The target was the outer membrane lipoprotein carrier protein LolA from Acetobacteraceae, possibly represented here by a single domain.

Target sequence: MRRGLAATGLAIALAGCAVSGTDGLTAQQKAQVKRVEVCLNDPTPVEGSFIQRGPQQNGGAGHFRYAPGSLGLDYTVPHAMTLRASGAHLVLDDSQTGAVTRLNLSRNPLGLLLHVPVRFDGKIRVTDIRTAPGASQISLAQADNPSQGLLTLRFLDQNNRLQLSSLDGVDARGNRILIQLSDISQGSNVTGQSASVGIAPKN

The binder was a nanobody of 115 residues, numbered sequentially rather than by an antibody convention.

Starting sequence: QVQLVESGGALVQPGGSLRLSCAASGFTLSGLIVRWYRQAPGKEREWVAGMNTGTDPISYEDSVKGRFTISRDDARNTVYLQMNSLKPEDTAVYYCNVPTFRDYWGQGTQVTVSS

Predicted complex (target, then binder):
């Protein structure tokens, strides 16, 4: 009797070239992506502790605050600094040196989350979505230029609730930033720390 | 000049209703996150409700859910907090907040629920 070789010449690409959003994902994967989108657009205040590793030899730790389209980091390690990121802009204020650094995030993976609303639409491509018991993970890139960087978000996934637990960004030059979150408070336990003087946002 | 101005706070009886307004000038609220906080005397400020005006997700603190409703009027550049079935524990100064680079806050409006 002949032994048949299984021909595997039928490969169907599940992800389209130069496509955006959730194209090529299964219905179950799209439902999971929607859960992530809902979580990231939740207006409930979120704050807690963070540890940063990277870029290169740099890092730090302190307190974070999140709102859709806005991230704040108040470093206590290595010394007092504040990072504010919103839209395509980042401001780092180093209170030890008095230095203020301003960066444009248009080519930085972290910029993928800093617009309101957070959408996985034609400008952002979901490159990976995975689930495991108690955990979920999504990877994002710019749809029209995915080589400009990758942002991976990891979530605790318990009791039908997602809770962001880390941000892992790699830019086109291979600079990596890993931010791990802990001691997270949501809702009524969040005090709105740092009542600040209002300054008009520049459009 | 950038401002958030709350209004509509008053003295009401238990079970009564109020509508608070948060009006912005110098910037546009649409496409931003708007939150309501409150602070009772001697207590820390606590979050009450939030709205993502970009996609319209709304969230409420558990003790106000079903009684309070957040809404918006983009033409007036204003967000509202409709408060129904008010209780004495709702007595506080209510603040609106827009968490951007500079965390904008209003001056607050006093709500007092007392018989």
């Amino acid at each position: 009797m002949r032994r048949g070789l299984a021909a595997t010449g039928l490969a169907i690409a599940l992800a389209g070239c130069a496509v955006s959003g959730t194209d090529g994902l299964t219905a179950q994967q799209k439902a999971q992506v929607k859960r992530v989108e809902v979580c990231l657009n939740d207006p409930t205040p979120v704050e807690g502790s963070f540890i940063q590793r990277g870029p290169q030899q740099n890092g730090g730790a302190g307190h974070f605050r999140y709102a859709p389209g806005s991230l704040g980091l108040d470093y206590t390690v290595p010394h007092a600094m504040t990072l504010r990121a919103s839209g395509a802009h980042l401001v780092l204020d180093d209170s030890q040196t008095g230095a203020v650094t301003r960066l444009n995030l248009s080519r930085n993976p972290l910029g993928l989350l800093l617009h309101v609303p957070v959408r996985f639409d034609g400008k952002i491509r979901v490159t990976d979505i995975r689930t495991a018991p108690g955990a979920s993970q999504i990877s994002l890139a710019q749809a029209d230029n995915p080589s400009q960087g990758l942002l991976t978000l990891r979530f605790l996934d318990q009791n039908n609730r997602l809770q962001l637990s880390s941000l892992d960004g790699v830019d086109a030059r291979g600079n990596r930033i890993l931010i791990q979150l802990s001691d997270i408070s949501q809702g009524s336990n969040v005090t709105g720390q740092s009542a600040s003087v209002g300054i008009a946002p520049k459009n | 000049q950038v401002q958030l101005v709350e209004s509509g706070g008053a003295l009401v009886q238990p079970g009564g209703s109020l509508r608070l307004s948060c009006a912005a000038s110098g910037f546009t609220l649409s496409g931003l996150i708007v939150r309501w906080y409150r602070q009772a005397p001697g207590k820390e400020r606590e979050w009450v409700a939030g709205m993502n005006t970009g996609t319209d997700p709304i969230s409420y603190e558990d003790s106000v859910k079903g009684r309070f409703t957040i809404s918006r009027d983009d033409a007036r550049n204003t967000v509202y907090l409709q408060m129904n079935s008010l209780k004495p524990e709702d007595t506080a100064v209510y603040y609106c907040n827009v968490p951007t680079f500079r965390d904008y806050w209003g001056q607050g409006t006093q709500v007092t629920v007392s018989s």

The site on LolA comprised the N41–P45 stretch, the neighboring R65–S70 segment, a strand surface around R84 and V91, a loop at P117 and the G187–S194 stretch. The nanobody met it with all three CDRs and part of its framework. All structures and binding effects described here were computed, not observed. Each candidate carried one substitution in the binder and was compared with the parent, the best design up to that point.

## Candidate 1: T100P

T100P was predicted to bind far worse. In the parent, this CDR3 threonine only grazed target S70, and the candidate yielded no reliable binding geometry. So marginal a contact explained little, but a second proline directly after binder P99 may have restricted the loop's shape. The starting design remained the parent.

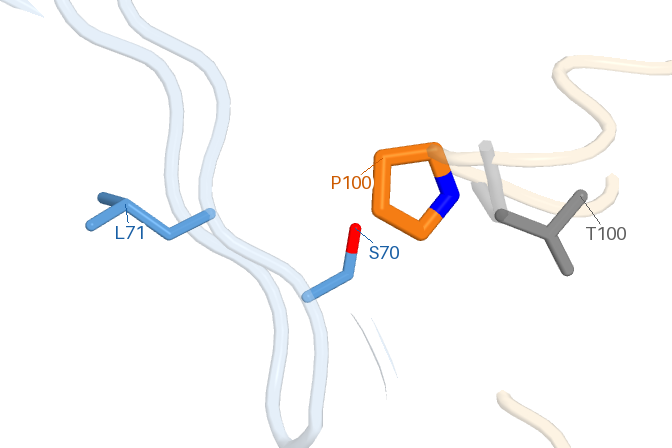
T100P is overlaid on the parent's pose near target S70 and L71, with the old side chain gray, the new one orange and target residues blue. In every panel, a dashed line is a polar contact in that particular model; a bond that most other predictions lack is treated as absent in the text.

## Candidate 2: P57D

P57D was predicted to diminish binding sharply and was discarded. The CDR2 proline had rested against target N41, whereas the aspartate variant could not be placed with confidence. A carboxylate is costly to strip of water, and it probably found no compensating partner here.

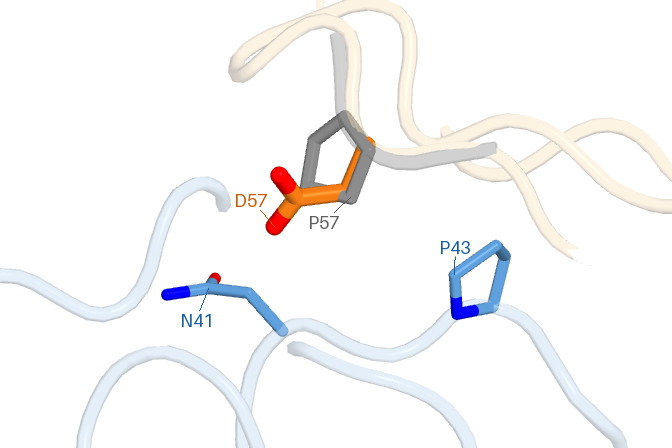
P57D is overlaid on the parent's pose beside target N41 and P43.

## Candidate 3: R35K

Predicted affinity was much lower with R35K. The CDR1 arginine had hydrogen-bonded to the backbone of target P43 and lain against P45. Lysine kept the charge but gave no dependable complex, suggesting that arginine's reach or flat end group mattered more. The parent was retained.

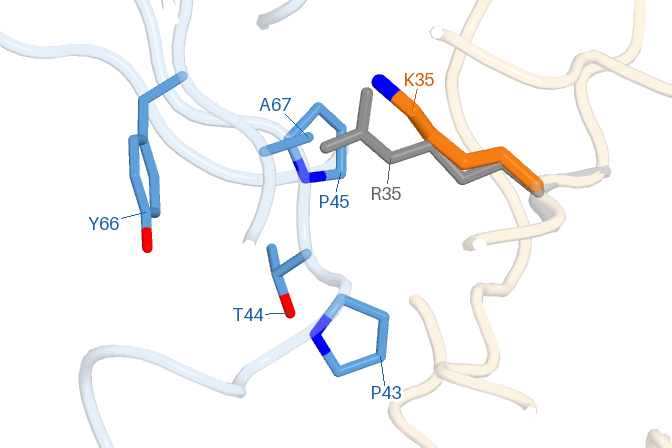
R35K is superimposed on the parent's pose near target P43, P45 and A67.

## Candidate 4: S59E

S59E was predicted to be severely damaging and was dropped. This CDR2 serine had formed hydrogen bonds with both the backbone and side chain of target T44. Glutamate, which left the docking uncertain, is longer and cannot normally donate a hydrogen bond, so it probably could not reproduce that close fit.

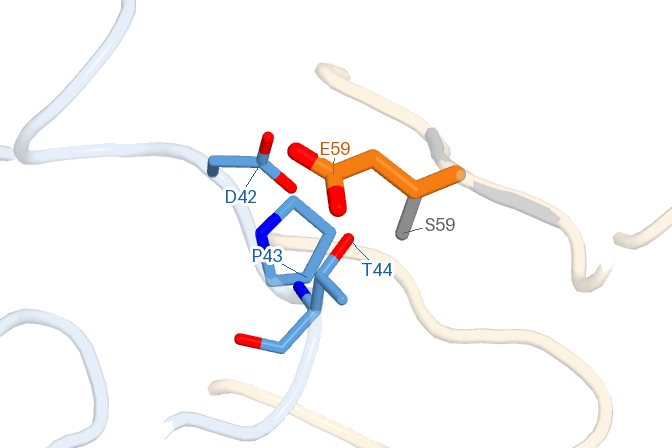
S59E is overlaid on the parent's pose near target D42, P43 and T44.

## Candidate 5: T55M

T55M was predicted to be tolerated, with little change in binding. In CDR2, methionine kept threonine's contact with target P117 and also reached N41, while binder D103 gained a hydrogen bond to target S194. The position evidently had room for a longer side chain, but the added contacts brought no clear benefit, and threonine stayed.

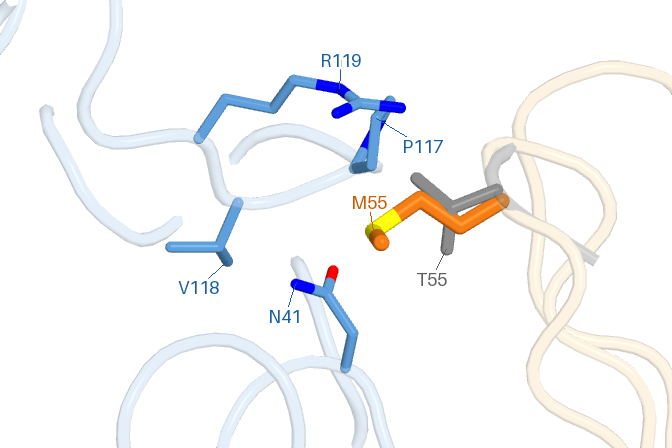
T55M is shown with target N41, P117, V118 and R119.

## Candidate 6: F101Q

F101Q was predicted to bind far more weakly and was set aside. The CDR3 phenylalanine had lain across target R84, S86 and V91; with glutamine, no trustworthy arrangement emerged. A flexible side chain ending in a polar amide may have been a poor cover for this partly nonpolar strand surface.

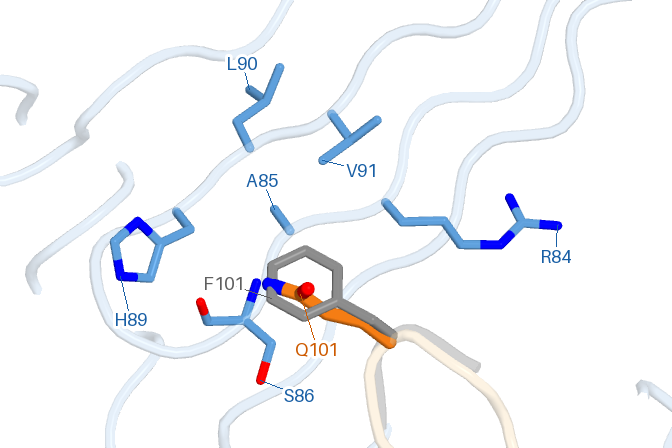
F101Q is superimposed on the parent's pose against target R84, S86 and V91.

## Candidate 7: I33Y

With I33Y, predicted affinity was markedly lower. The CDR1 isoleucine had nestled against target P43 and P68, but the tyrosine variant had no well-defined binding mode. Its large ring probably crowded the space beside these rigid prolines. The parent was unchanged.

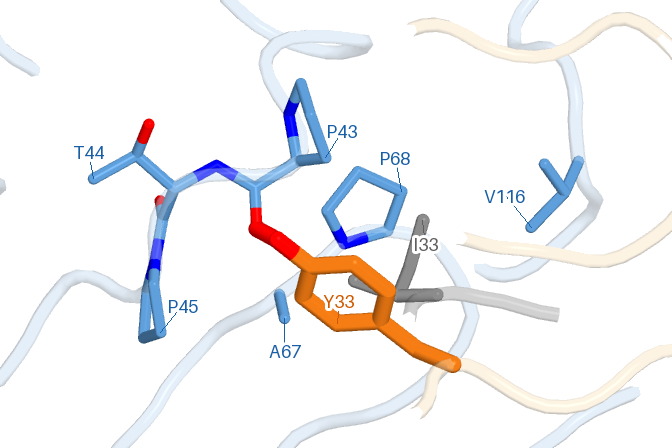
I33Y is shown near target P43, A67, P68 and V116.

## Candidate 8: R35V

R35V was predicted to bind much worse and was not kept. No credible complex formed in the model. Valine has no side-chain donor to replace arginine's hydrogen bond to the target P43 backbone, and it was probably too short to fill the space over P45.

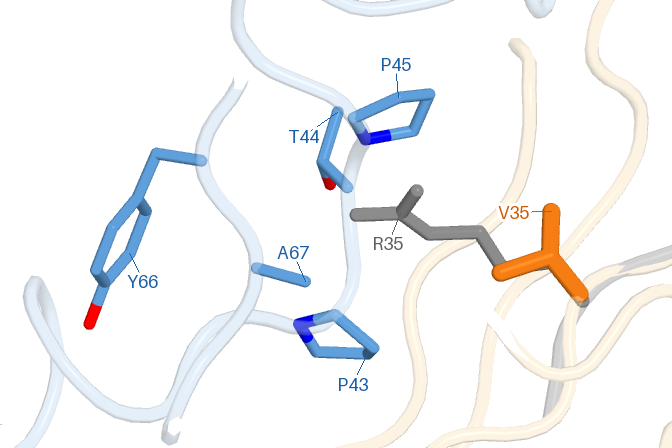
R35V is overlaid on the parent's pose near target P43, P45 and A67.

## Candidate 9: N52Y

N52Y was predicted to diminish binding greatly. The CDR2 asparagine had hydrogen-bonded to the backbone and side chain of target N41, and its replacement left the binder's position unresolved. Tyrosine carries its polar group much farther out and presumably could not stand in for the compact amide. Asparagine was retained.

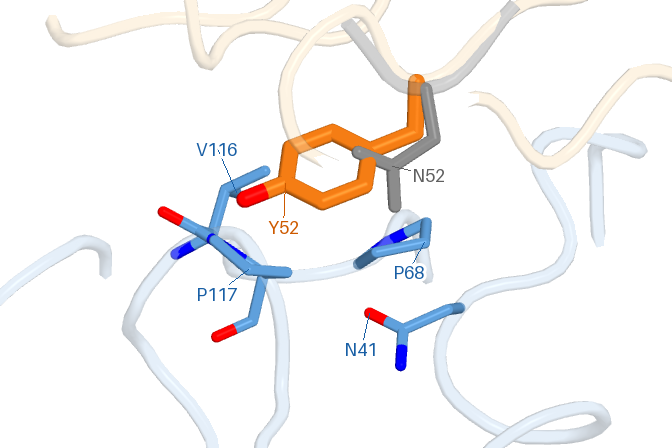
N52Y is superimposed on the parent's pose among target N41, P68, V116 and P117.

## Candidate 10: D103R

D103R was predicted to be highly damaging and was rejected. The CDR3 aspartate had only brushed target R65, Q193 and S196, yet the variant could not be docked reliably. Reversing the charge near target R65 and R84 plausibly turned attraction into repulsion.

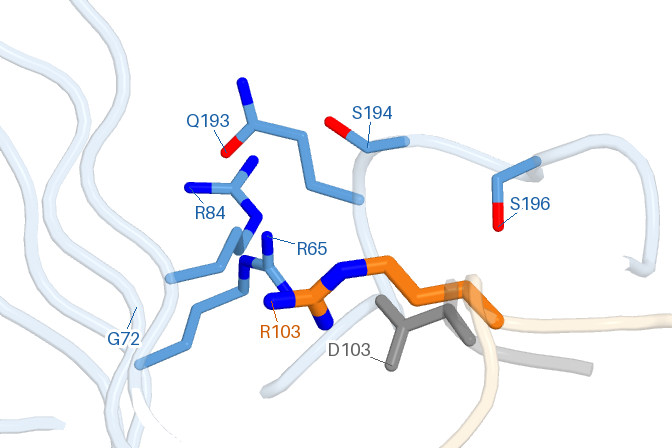
D103R is overlaid on the parent's pose near target R65, R84, Q193 and S196.

## Candidate 11: D103G

D103G was also predicted to bind far more weakly, again without a settled geometry. Glycine adds neither bulk nor positive charge, so repulsion alone could not explain both results. Despite its faint contacts, aspartate may have supplied useful attraction to target R65 or steadied CDR3. The starting design was still the parent.

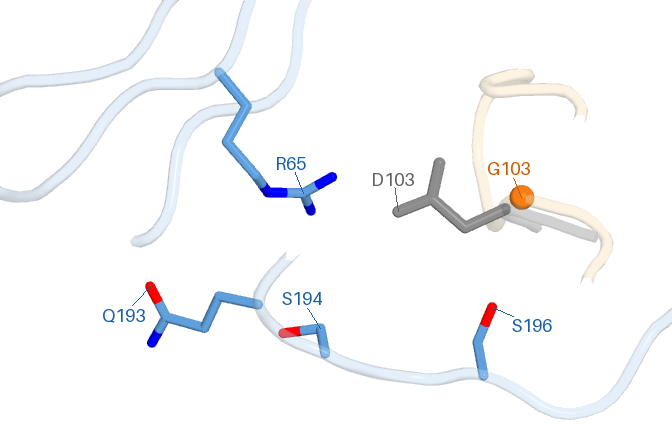
D103G is overlaid on the parent's pose near target R65, Q193 and S196.

## Candidate 12: R35Y

R35Y was predicted to bind better and became the new parent. Tyrosine preserved arginine's hydrogen bond to the target P43 backbone and its contact with P45, while adding packing against P43 and A67. Taken with the lysine and valine results, this suggested that the site favored a long, flat side chain with a hydrogen-bond donor and did not require a charge.

The binder also shifted. Its framework W47 gained a main-chain hydrogen bond with target V190, and its S59 settled against T44, while binder I33 and F101 lost packing with target P43 and S86, respectively. The predicted gain may therefore have reflected the whole rearrangement.

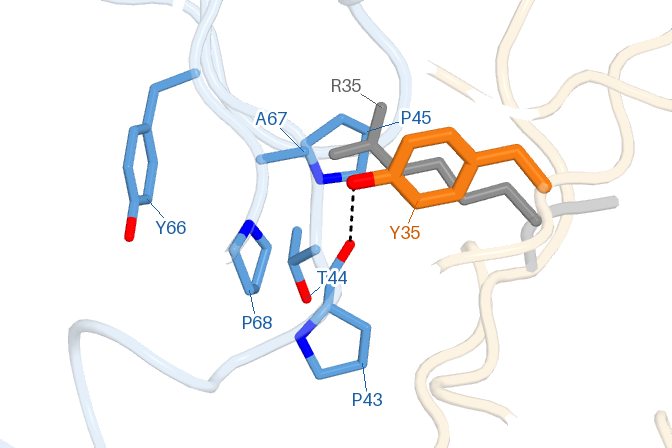
R35Y is shown with target P43, P45, A67 and P68.

## Candidate 13: I33V

I33V was predicted to boost binding and was carried forward, giving I33V+R35Y. Both isoleucine and valine touched target P68, so the contacts did not explain the gain. A smaller branched side chain may have fitted more easily near the binder's new Y35, consistent with the crowding inferred for I33Y.

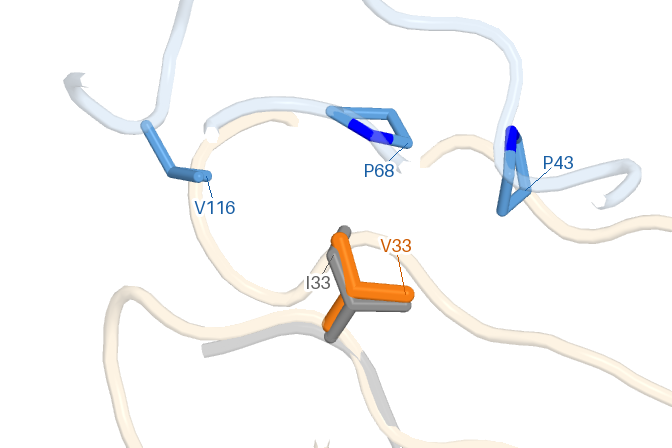
I33V is shown near target P43, P68 and V116.

## Candidate 14: N97D

Predicted affinity was lower with N97D, and the parent was kept. Asparagine at the base of CDR3 had just skimmed target R65, but aspartate made no persistent target contact. Binder D103 gained a salt bridge with target R84. However, binder R45 lost its hydrogen bond to the target G192 backbone, and binder F101 lost its packing with A85 and its backbone hydrogen bond to S86. The added charge apparently disturbed the surrounding interface without securing a partner of its own.

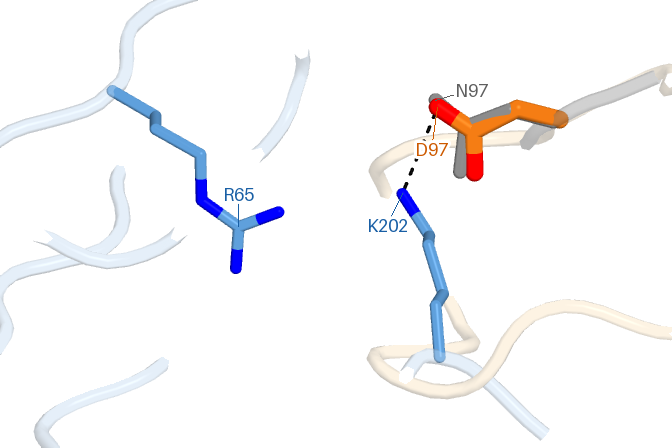
N97D is shown with target R65 and K202.

## Candidate 15: P57I

P57I was predicted to bind more tightly and joined the parent, giving I33V+R35Y+P57I. By this stage the CDR2 proline lay against target P43, as did the isoleucine that replaced it, and binder T55 gained contact with target N41. Isoleucine may have covered P43 better or let the loop relax. Together with P57D, the result pointed to a preference for nonpolar side chains here.

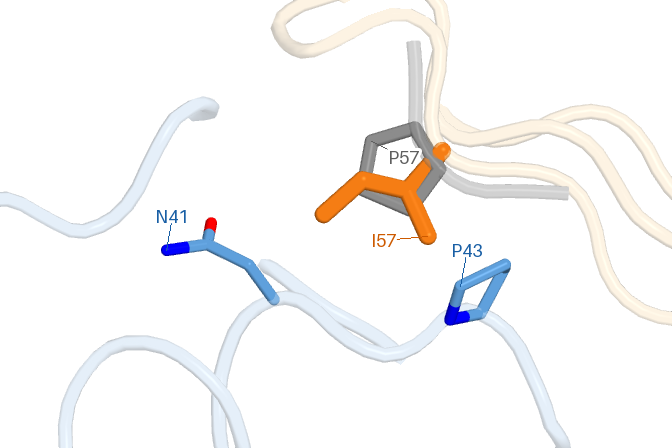
P57I is shown beside target N41 and P43.

## Candidate 16: I58R

I58R was predicted to bind about as well as the parent and was not adopted. Both side chains at this CDR2 position made only glancing contact with target P43, which probably explained why so different a residue was accepted. Elsewhere, binder D103 gained contact with target A195, while binder P99 lost contact with A67.

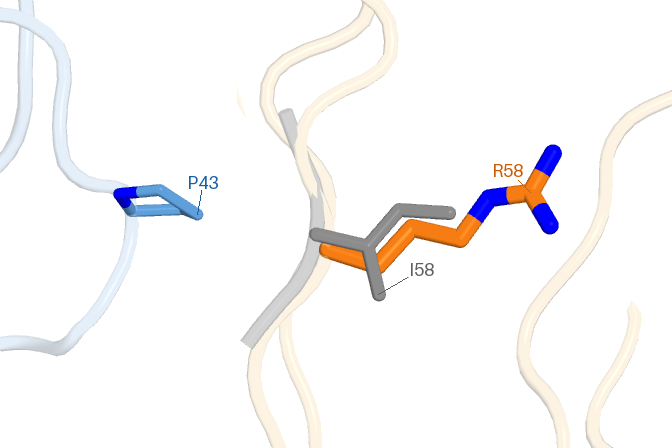
I58R is shown near target P43.

## Candidate 17: F101T

F101T was predicted to be tolerated, though not advantageous, so phenylalanine stayed. Threonine kept the contacts with target R84, A85, H89 and V91 and touched S86, but the backbone hydrogen bond to S86 was absent, and binder P99 lost contact with target A67. An aromatic ring thus appeared dispensable. Threonine's compact, branched shape may have suited the surface better than glutamine's, although the two were tested in different parents.

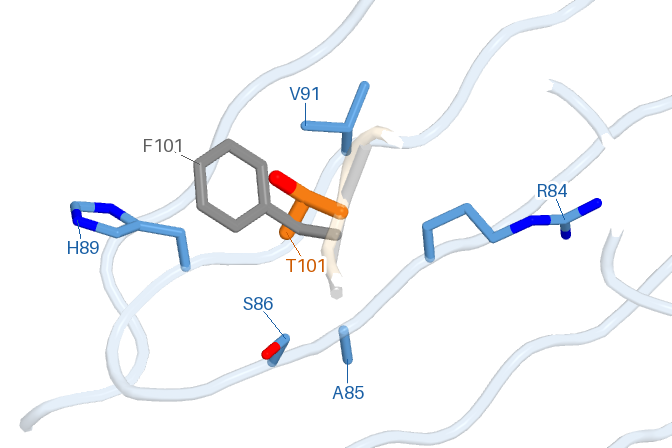
F101T is shown against target R84, A85, S86, H89 and V91.

## What the target favored

The best design was I33V+R35Y+P57I, which was predicted to bind far better than the starting nanobody, with a confidently modelled interface.

Final sequence: QVQLVESGGALVQPGGSLRLSCAASGFTLSGLVVYWYRQAPGKEREWVAGMNTGTDIISYEDSVKGRFTISRDDARNTVYLQMNSLKPEDTAVYYCNVPTFRDYWGQGTQVTVSS

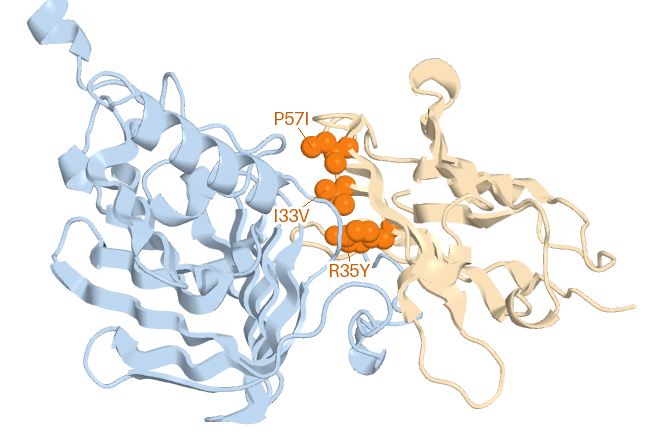
The final complex is shown with the target pale blue, the binder pale orange and the side chains changed by I33V+R35Y+P57I as orange spheres.

The predictions favored nonpolar packing around target P43, P45, A67 and P68, combined with hydrogen bonds to the N41–T44 stretch. On the binder, this meant tyrosine at position 35, a small branched residue at 33, isoleucine at 57, and compact polar residues at 52 and 59. In CDR3, phenylalanine or threonine at 101 covered the target's R84–V91 surface, and aspartate was preferred at 103, where it formed salt bridges with target R65 and R84 in the final model. Binder framework residues Y37, R45, W47, E61 and W105 engaged the target's G187–G192 loop, though none was varied.

Binder positions 55 and 58 accepted longer side chains without predicted benefit. The predictions argued against tyrosine at 33 or 52, lysine or valine at 35, new negative charges at 57, 59 or 97, proline at 100, glutamine at 101, and loss of the aspartate at 103.